Engineer: The target is a DUF6894 domain-containing protein from Bradyrhizobium: MARFYFDFHDANGILRDDAGEELPSATIARKEALKTVGLAVKDLTYRHAEGRVVIEVRDGDGPVLRVLAVVETTSLKE

The starting nanobody, numbered sequentially along its chain, is: QVQLQESGGGLVQPGGSLRLSCAASGTTLSYFGVGWYRQAPGKERELVASIILNAYISYAESVEGRFTISRDNVKNTLYLQMNSLKPEDTAMYYCRDDHRDSWGQGTQVTVSS

Modelled complex:
Amino acid sequence: MARFYFDFHDANGILRDDAGEELPSATIARKEALKTVGLAVKDLTYRHAEGRVVIEVRDGDGPVLRVLAVVETTSLKE
Amino acid sequence: QVQLQESGGGLVQPGGSLRLSCAASGTTLSYFGVGWYRQAPGKERELVASIILNAYISYAESVEGRFTISRDNVKNTLYLQMNSLKPEDTAMYYCRDDHRDSWGQGTQVTVSS
């Protein structure tokens, strides 16, 4: 078990996670970050929004990994 | 496993307010994602509001400015404050632990004059 922190980045800036969550390993933290990015993308689609979201995972020793998702639409009709 | 029980629904006039509660038991509500959903008769279930990573809040466009989602980690409870209610807000409202894919039984909100 270790404490992992999940910072959320979007167009509005950075929301730093000062609380964190106890997880068994960095492997599990990676899975949770991927799943959480999916939740953020789902929320964008409900708002009919586009954008870039990033989750940066940290532990007690510093950054561990980043997950990036980008939602863009481009009209192809003239 | 998390068990979720909604309460606070009822009949209210347009312009009124209700506060929904979702009490969680068995374990704590997920840190990663929780939300409120609603389903009106004949329609698909839709997201109303969510909290991701215990702090990132999103609202459906139709409720933004009128509804407020919050959570109380000490009481292990998720809330939805609904103000300026409209007839189109009439639906069964469901609490969900999005991370665990666990649903409550729902609470009916009916807005009618």

Where does it sit?

Analyst: It covers a hydrophobic patch formed by the target's strand residues F6 and F8 and helix residues T36, L39 and A40. The target's D17, E21, E32, K35 and D43 supply charges around it. All structures and outcomes here are computed by a model, and none is measured.

Engineer: Each mutant is compared with the baseline, the best design so far. What do Y31L in CDR1 and I52T in CDR2 do?

Analyst: They are predicted to be very damaging. Y31 hydrogen-bonds to the target's D17 and G20 backbone, while I52 rests against its L39 and A40. Leucine cannot make those bonds and threonine is less hydrophobic, but the mutant has no reliable pose to separate the effects.

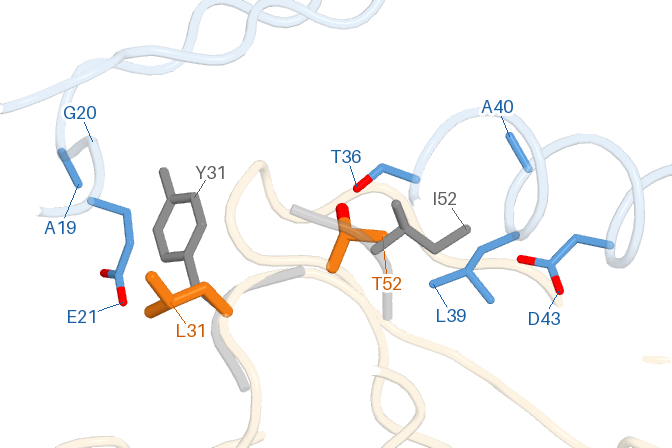
Y31L and I52T laid onto the earlier pose near target G20, E21, L39 and A40, with old side chains gray, new ones orange and target residues blue. Throughout, dashed lines are the polar contacts of just the one model drawn; only those that persist from model to model count as bonds in the text.

Engineer: What about Y31R with L53M in CDR2?

Analyst: Predicted binding is weaker. R31 forms salt bridges with the target's D17 and E21, while M53 keeps leucine's contacts with target F6 and T36 but loses F8. Poorer hydrophobic packing may be the cost, though neither substitution is isolated.

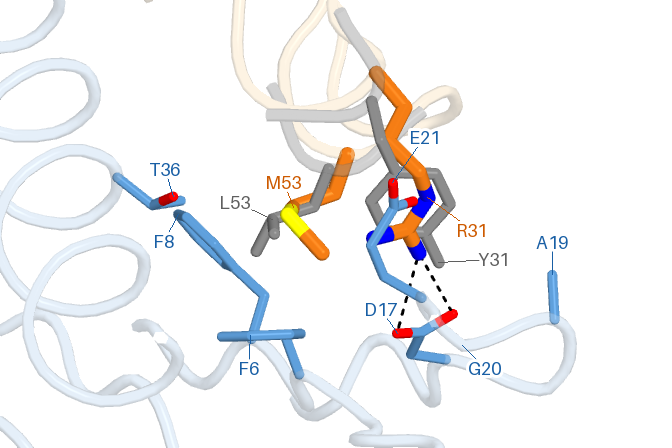
Y31R and L53M beside target F6, F8, D17 and E21.

Engineer: And Y59L, in CDR2?

Analyst: It is predicted to be harmless, with no gain, so the baseline stays. Either side chain only grazes the target's R47, which suggests the ring matters little here.

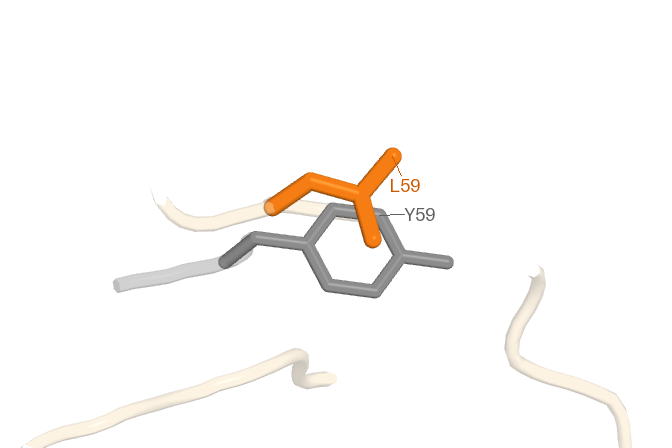
Y59L, with no target residue near enough to draw.

Engineer: How does I57P, in the same loop, fare?

Analyst: It is expected to hurt. Neither residue makes lasting contact with the target, and the binder's I52 even gains target F8, so contacts don't explain it. Proline may constrain the loop unfavorably.

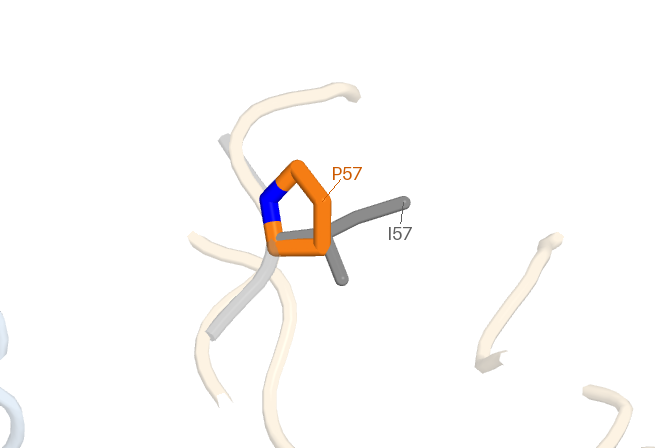
I57P, with no target residue within drawing range.

Engineer: Suppose CDR2 takes I52V and Y56W.

Analyst: That mutant is expected to be a weaker binder. W56 keeps tyrosine's contact with target F8, adds L15 and A40, and hydrogen-bonds to D10. However, the shorter V52 loses target L39 and A40, and the binder's D98 nears the like-charged target D43. These changes may outweigh the larger ring's gains.

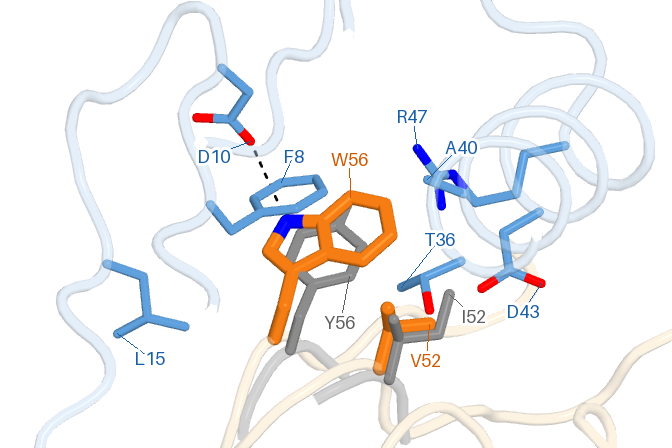
Y56W and I52V among target F8, D10, L15, A40 and D43.

Engineer: What happens with L53G and S58K, both in CDR2?

Analyst: Predicted binding is much weaker, and the model cannot place the binder with confidence. Glycine removes the side chain that lies against target F6, F8 and T36, and lysine puts a long chain where serine meets target D43. Either could be responsible.

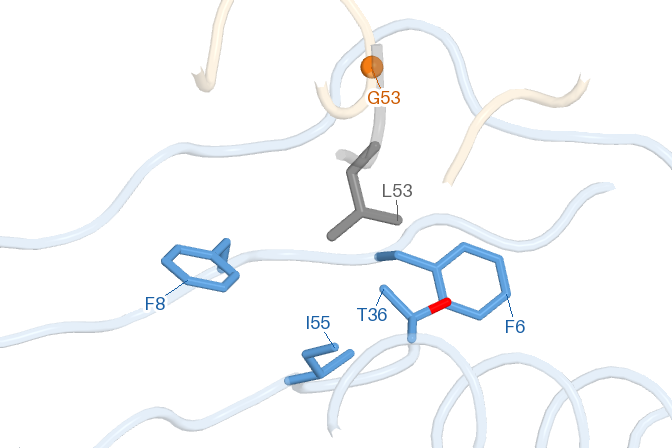
L53G laid onto the earlier pose, by target F6, F8, T36 and I55.

Engineer: And A55P with S58L, in that loop too?

Analyst: The pair is predicted to be very harmful, again without a dependable pose. The binder's A55 only brushes target L15, so proline might act through loop shape, while leucine brings hydrophobic bulk beside the target's charged D43.

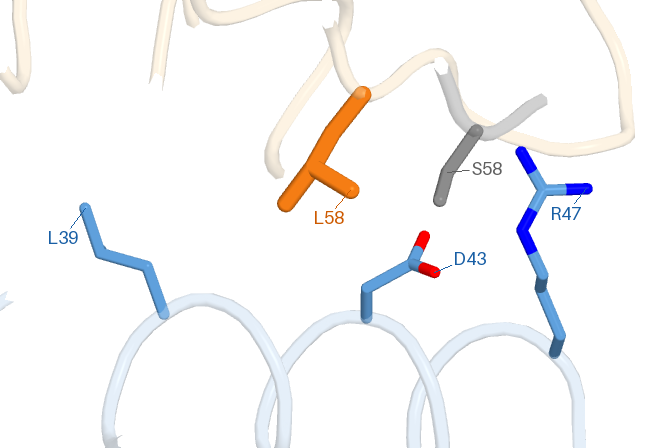
S58L near target L39, D43 and R47.

Engineer: What if Y31R comes with S58N?

Analyst: This is predicted to be tolerated, about level with the baseline, and is not kept. R31 trades tyrosine's ring packing for salt bridges to target D17 and E21, retaining the G20 backbone bond. N58 still meets target D43 and adds a hydrogen bond to R47. Both seem to suit their polar surroundings, although one could be offsetting the other.

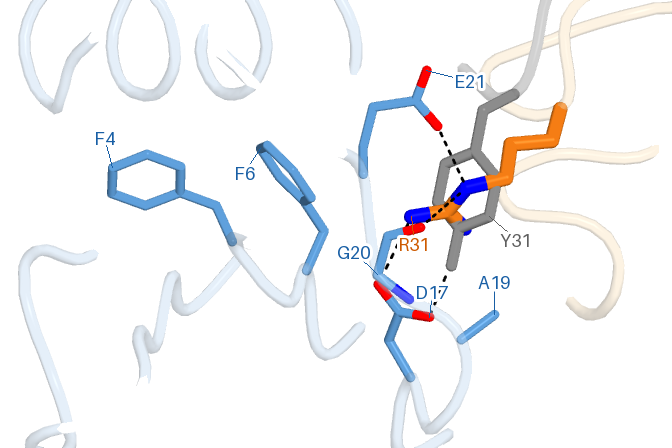
Y31R facing target D17, G20 and E21.

Engineer: What do F32Y and G33V do in CDR1?

Analyst: They are predicted to be advantageous, and both enter the baseline. The binder's Y32 keeps the ring's contacts with target F6 and E32 but loses E21. V33 packs against target L39, which glycine hardly reaches, plausibly filling a gap. The binder's I52 shifts from target L39 to F8.

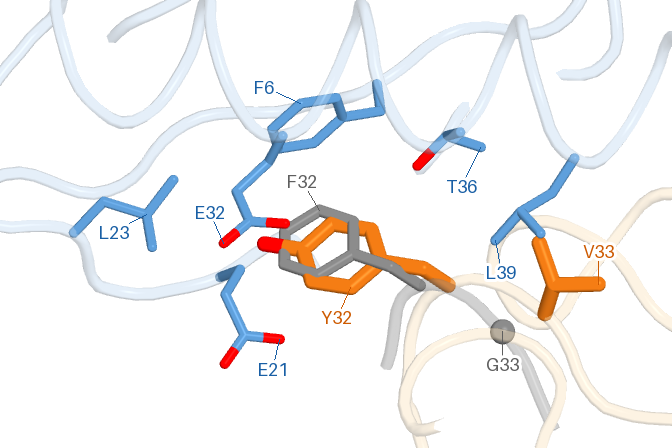
F32Y and G33V with target F6, E21, E32 and L39.

Engineer: And reverting one of them, with Y32F?

Analyst: Predicted binding is weaker, so tyrosine appears to contribute alongside V33. Both rings touch target F6 and E32, leaving the difference unexplained by contacts.

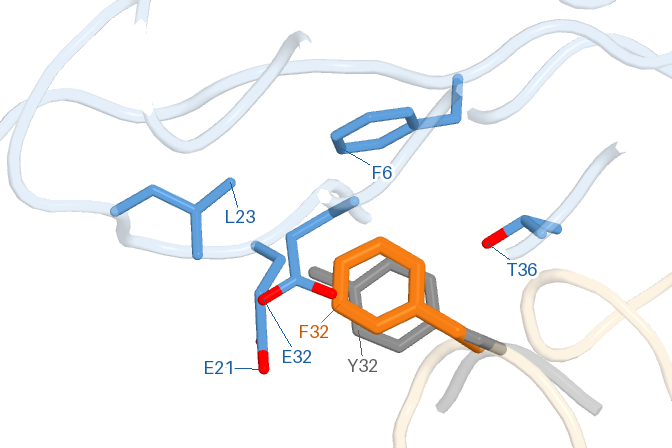
Y32F beside target F6 and E32.

Engineer: How about A55S in CDR2?

Analyst: It is expected to help, and joins the baseline. Serine, like alanine, just skims target L15, although the binder's Y31 gains contact with target F6. The effect may be indirect, through loop shape or exposure to water.

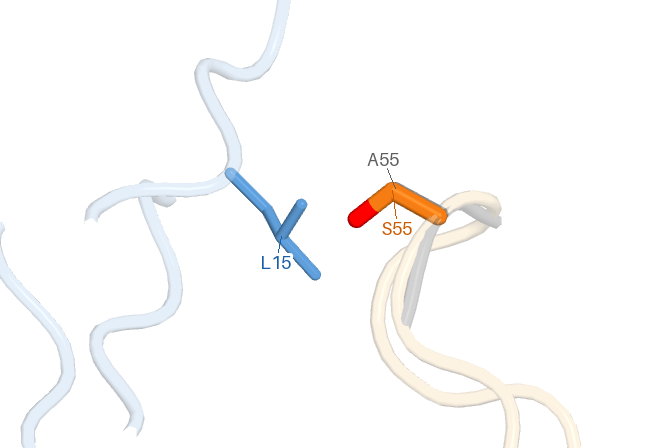
A55S next to target L15.

Engineer: What does Y32F do together with L53I?

Analyst: The combination is predicted to be damaging. The binder's F32 keeps tyrosine's partners. I53 holds target F6 and T36 but exchanges F8 and I55 for D17, giving up hydrophobic neighbors for a charged one, which may add to the cost of Y32F.

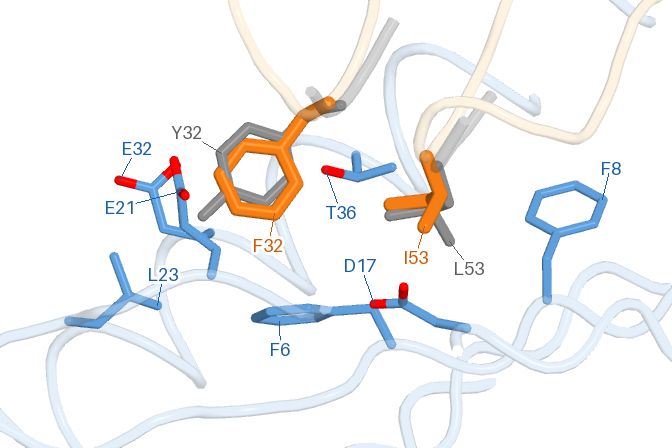
L53I and Y32F around target F6, F8, D17, E32 and T36.

Engineer: Consider Y32L, S50T in CDR2 and H99Y in CDR3.

Analyst: This mutant is expected to be a far weaker binder, with no trustworthy pose. It removes the ring against target F6, alters the serine bonded to target D43, and replaces the histidine bonded to target E32 and, through its backbone, K35. The blame cannot be divided.

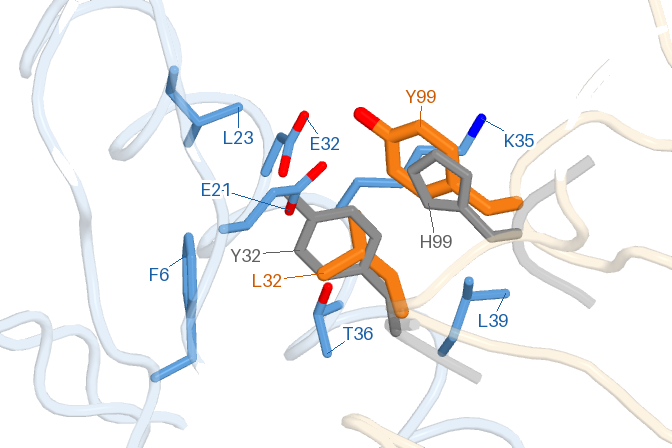
H99Y and Y32L near target F6, E32 and K35.

Engineer: And L53I alone?

Analyst: It is predicted to be harmful. Again target F8 and I55 give way to D17, and the binder's Y32 gaining a hydrogen bond to target E21 does not compensate. Isoleucine branches closer to the backbone than leucine, and apparently fits less well in this baseline.

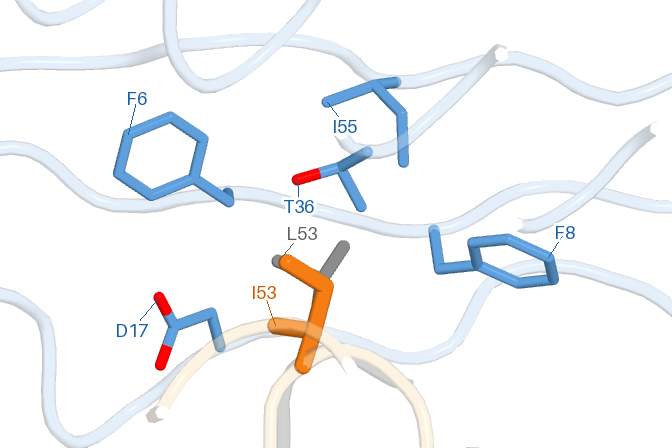
L53I among target F6, F8, D17, T36 and I55.

Engineer: What comes of Y31K, S55M and Y56I?

Analyst: They are expected to hurt greatly. K31 forms a salt bridge with target D17 but loses tyrosine's contacts with F6 and G20. M55 reaches target L15 and R16, while I56 keeps F8 and L15 but loses D10. Removing both aromatic rings may cost more than the new contacts return.

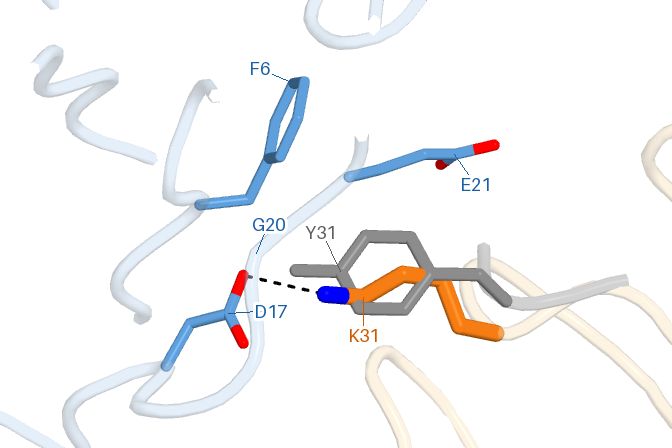
Y31K by target F6, D17, G20 and E21.

Engineer: And Y32L with I52L, plus D98S in CDR3?

Analyst: Predicted binding is far weaker, and the pose is uncertain. In the baseline, the binder's Y32 meets target F6 and E32, I52 meets target F8 and A40, and D98 forms a salt bridge with target K42. Serine removes that charge pairing, even if it would ease repulsion from target D43, but any of the substitutions could matter.

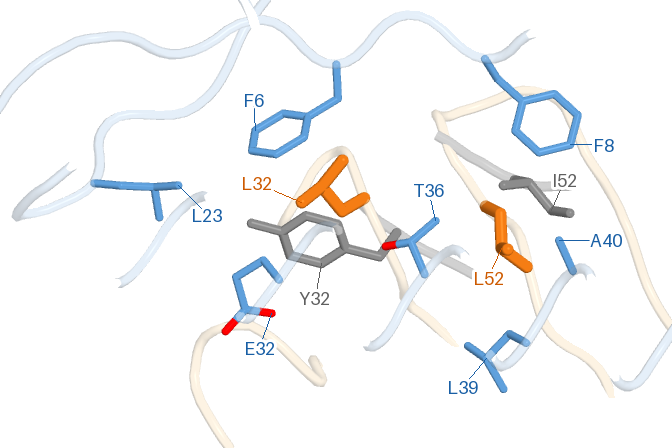
I52L and Y32L near target F6, F8, E32 and A40.

Engineer: What does V33Y do by itself?

Analyst: It is predicted to be damaging. Y33 retains valine's contact with target L39 and also packs against and hydrogen-bonds to D43. The binder's Y31 loses target F6 but gains the G20 backbone bond. These contacts offer no clear reason for the decline.

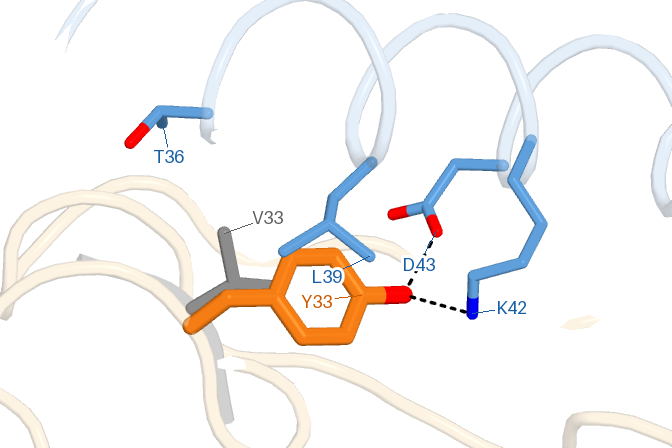
V33Y beside target L39, K42 and D43.

Engineer: And Y32F alone, now that the binder has S55?

Analyst: It is still expected to hurt. The ring keeps target F6 and E32, and the binder's Y31 again trades target F6 for the G20 bond. With V33 beside it, tyrosine remains the preferred ring.

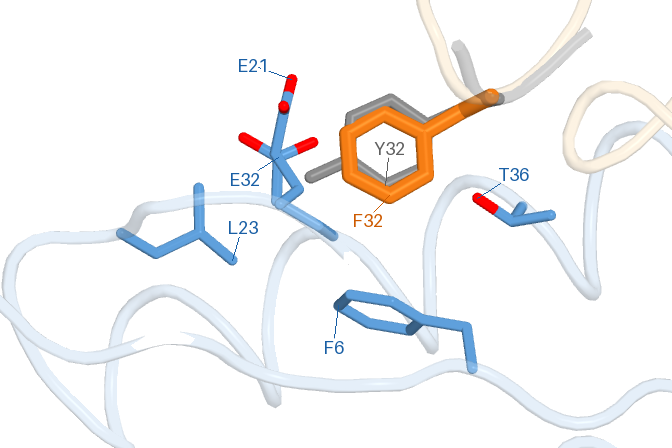
Y32F near target F6, E21 and E32.

Engineer: What about Y32F, V33Y and L53I together?

Analyst: This mutant is expected to be a stronger binder and becomes the baseline, although each substitution alone is predicted to be harmful. The binder's F32 adds target E21, Y33 hydrogen-bonds to target K42 as well as D43, and I53 trades target F8 and I55 for L15 and D17. The binder's Y56 also gains a bond to the target's G13 backbone, and its E46 meets target Y46. The substitutions may jointly allow a fit that none reaches separately.

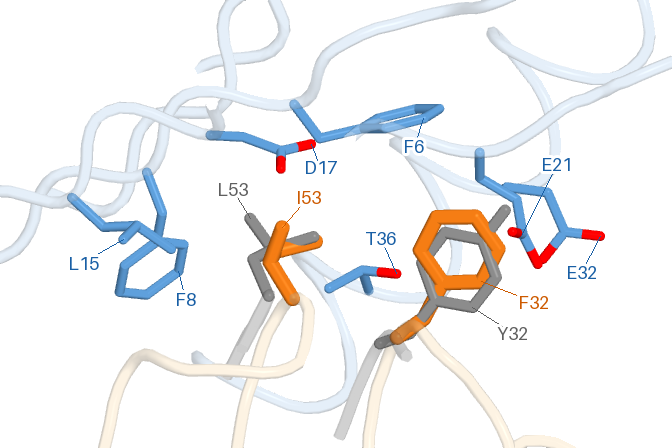
L53I and Y32F with target F6, L15, D17, E21, E32 and T36.

Engineer: Which design is best overall?

Analyst: That one. It differs from the start by G33Y, L53I and A55S, has a confidently modelled interface, and is predicted to bind far more strongly. Its sequence is: QVQLQESGGGLVQPGGSLRLSCAASGTTLSYFYVGWYRQAPGKERELVASIIINSYISYAESVEGRFTISRDNVKNTLYLQMNSLKPEDTAMYYCRDDHRDSWGQGTQVTVSS

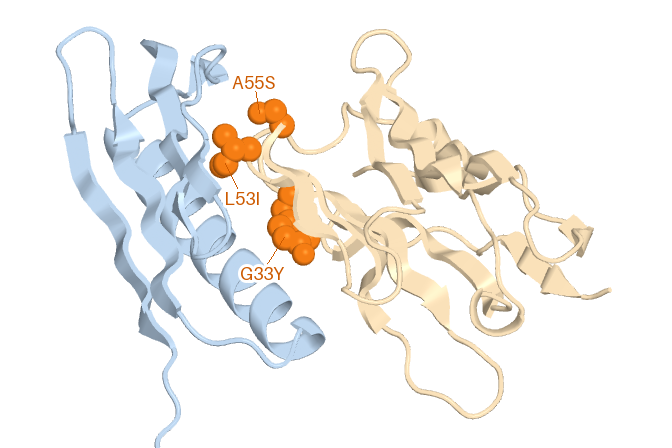
The final complex, with the target pale blue, the binder pale orange and side chains that differ from the start as orange spheres.

Engineer: So what does this target want from a binder?

Analyst: The predictions favor a hydrophobic center with polar partners around it. The binder's aromatic 32 and branched aliphatic 52 and 53 cover target F6, F8 and T36, while Y56 lies along the strand residues, bonding to target D10 and G13. Y31 engages target D17 and G20, where arginine is also tolerated when paired with N58.

On the helix side, they favor the binder's Y33 against target L39, K42 and D43, S50 bonded to target D43, D98 paired with target K42, and H99 at target E32 and K35. Framework Y37, E46 and L47 surround target Y46. Serine is preferred at binder position 55.

They disfavor proline at binder position 57 and, with less certainty because the substitutions come in groups, proline at 55, leucine or lysine at 31 or 58, leucine at 32, and smaller side chains at 52 or 53. Above all, they favor choosing binder positions 32, 33 and 53 as a set: Y32 and V33 go with L53, while F32 and Y33 with I53 give the strongest predicted binding.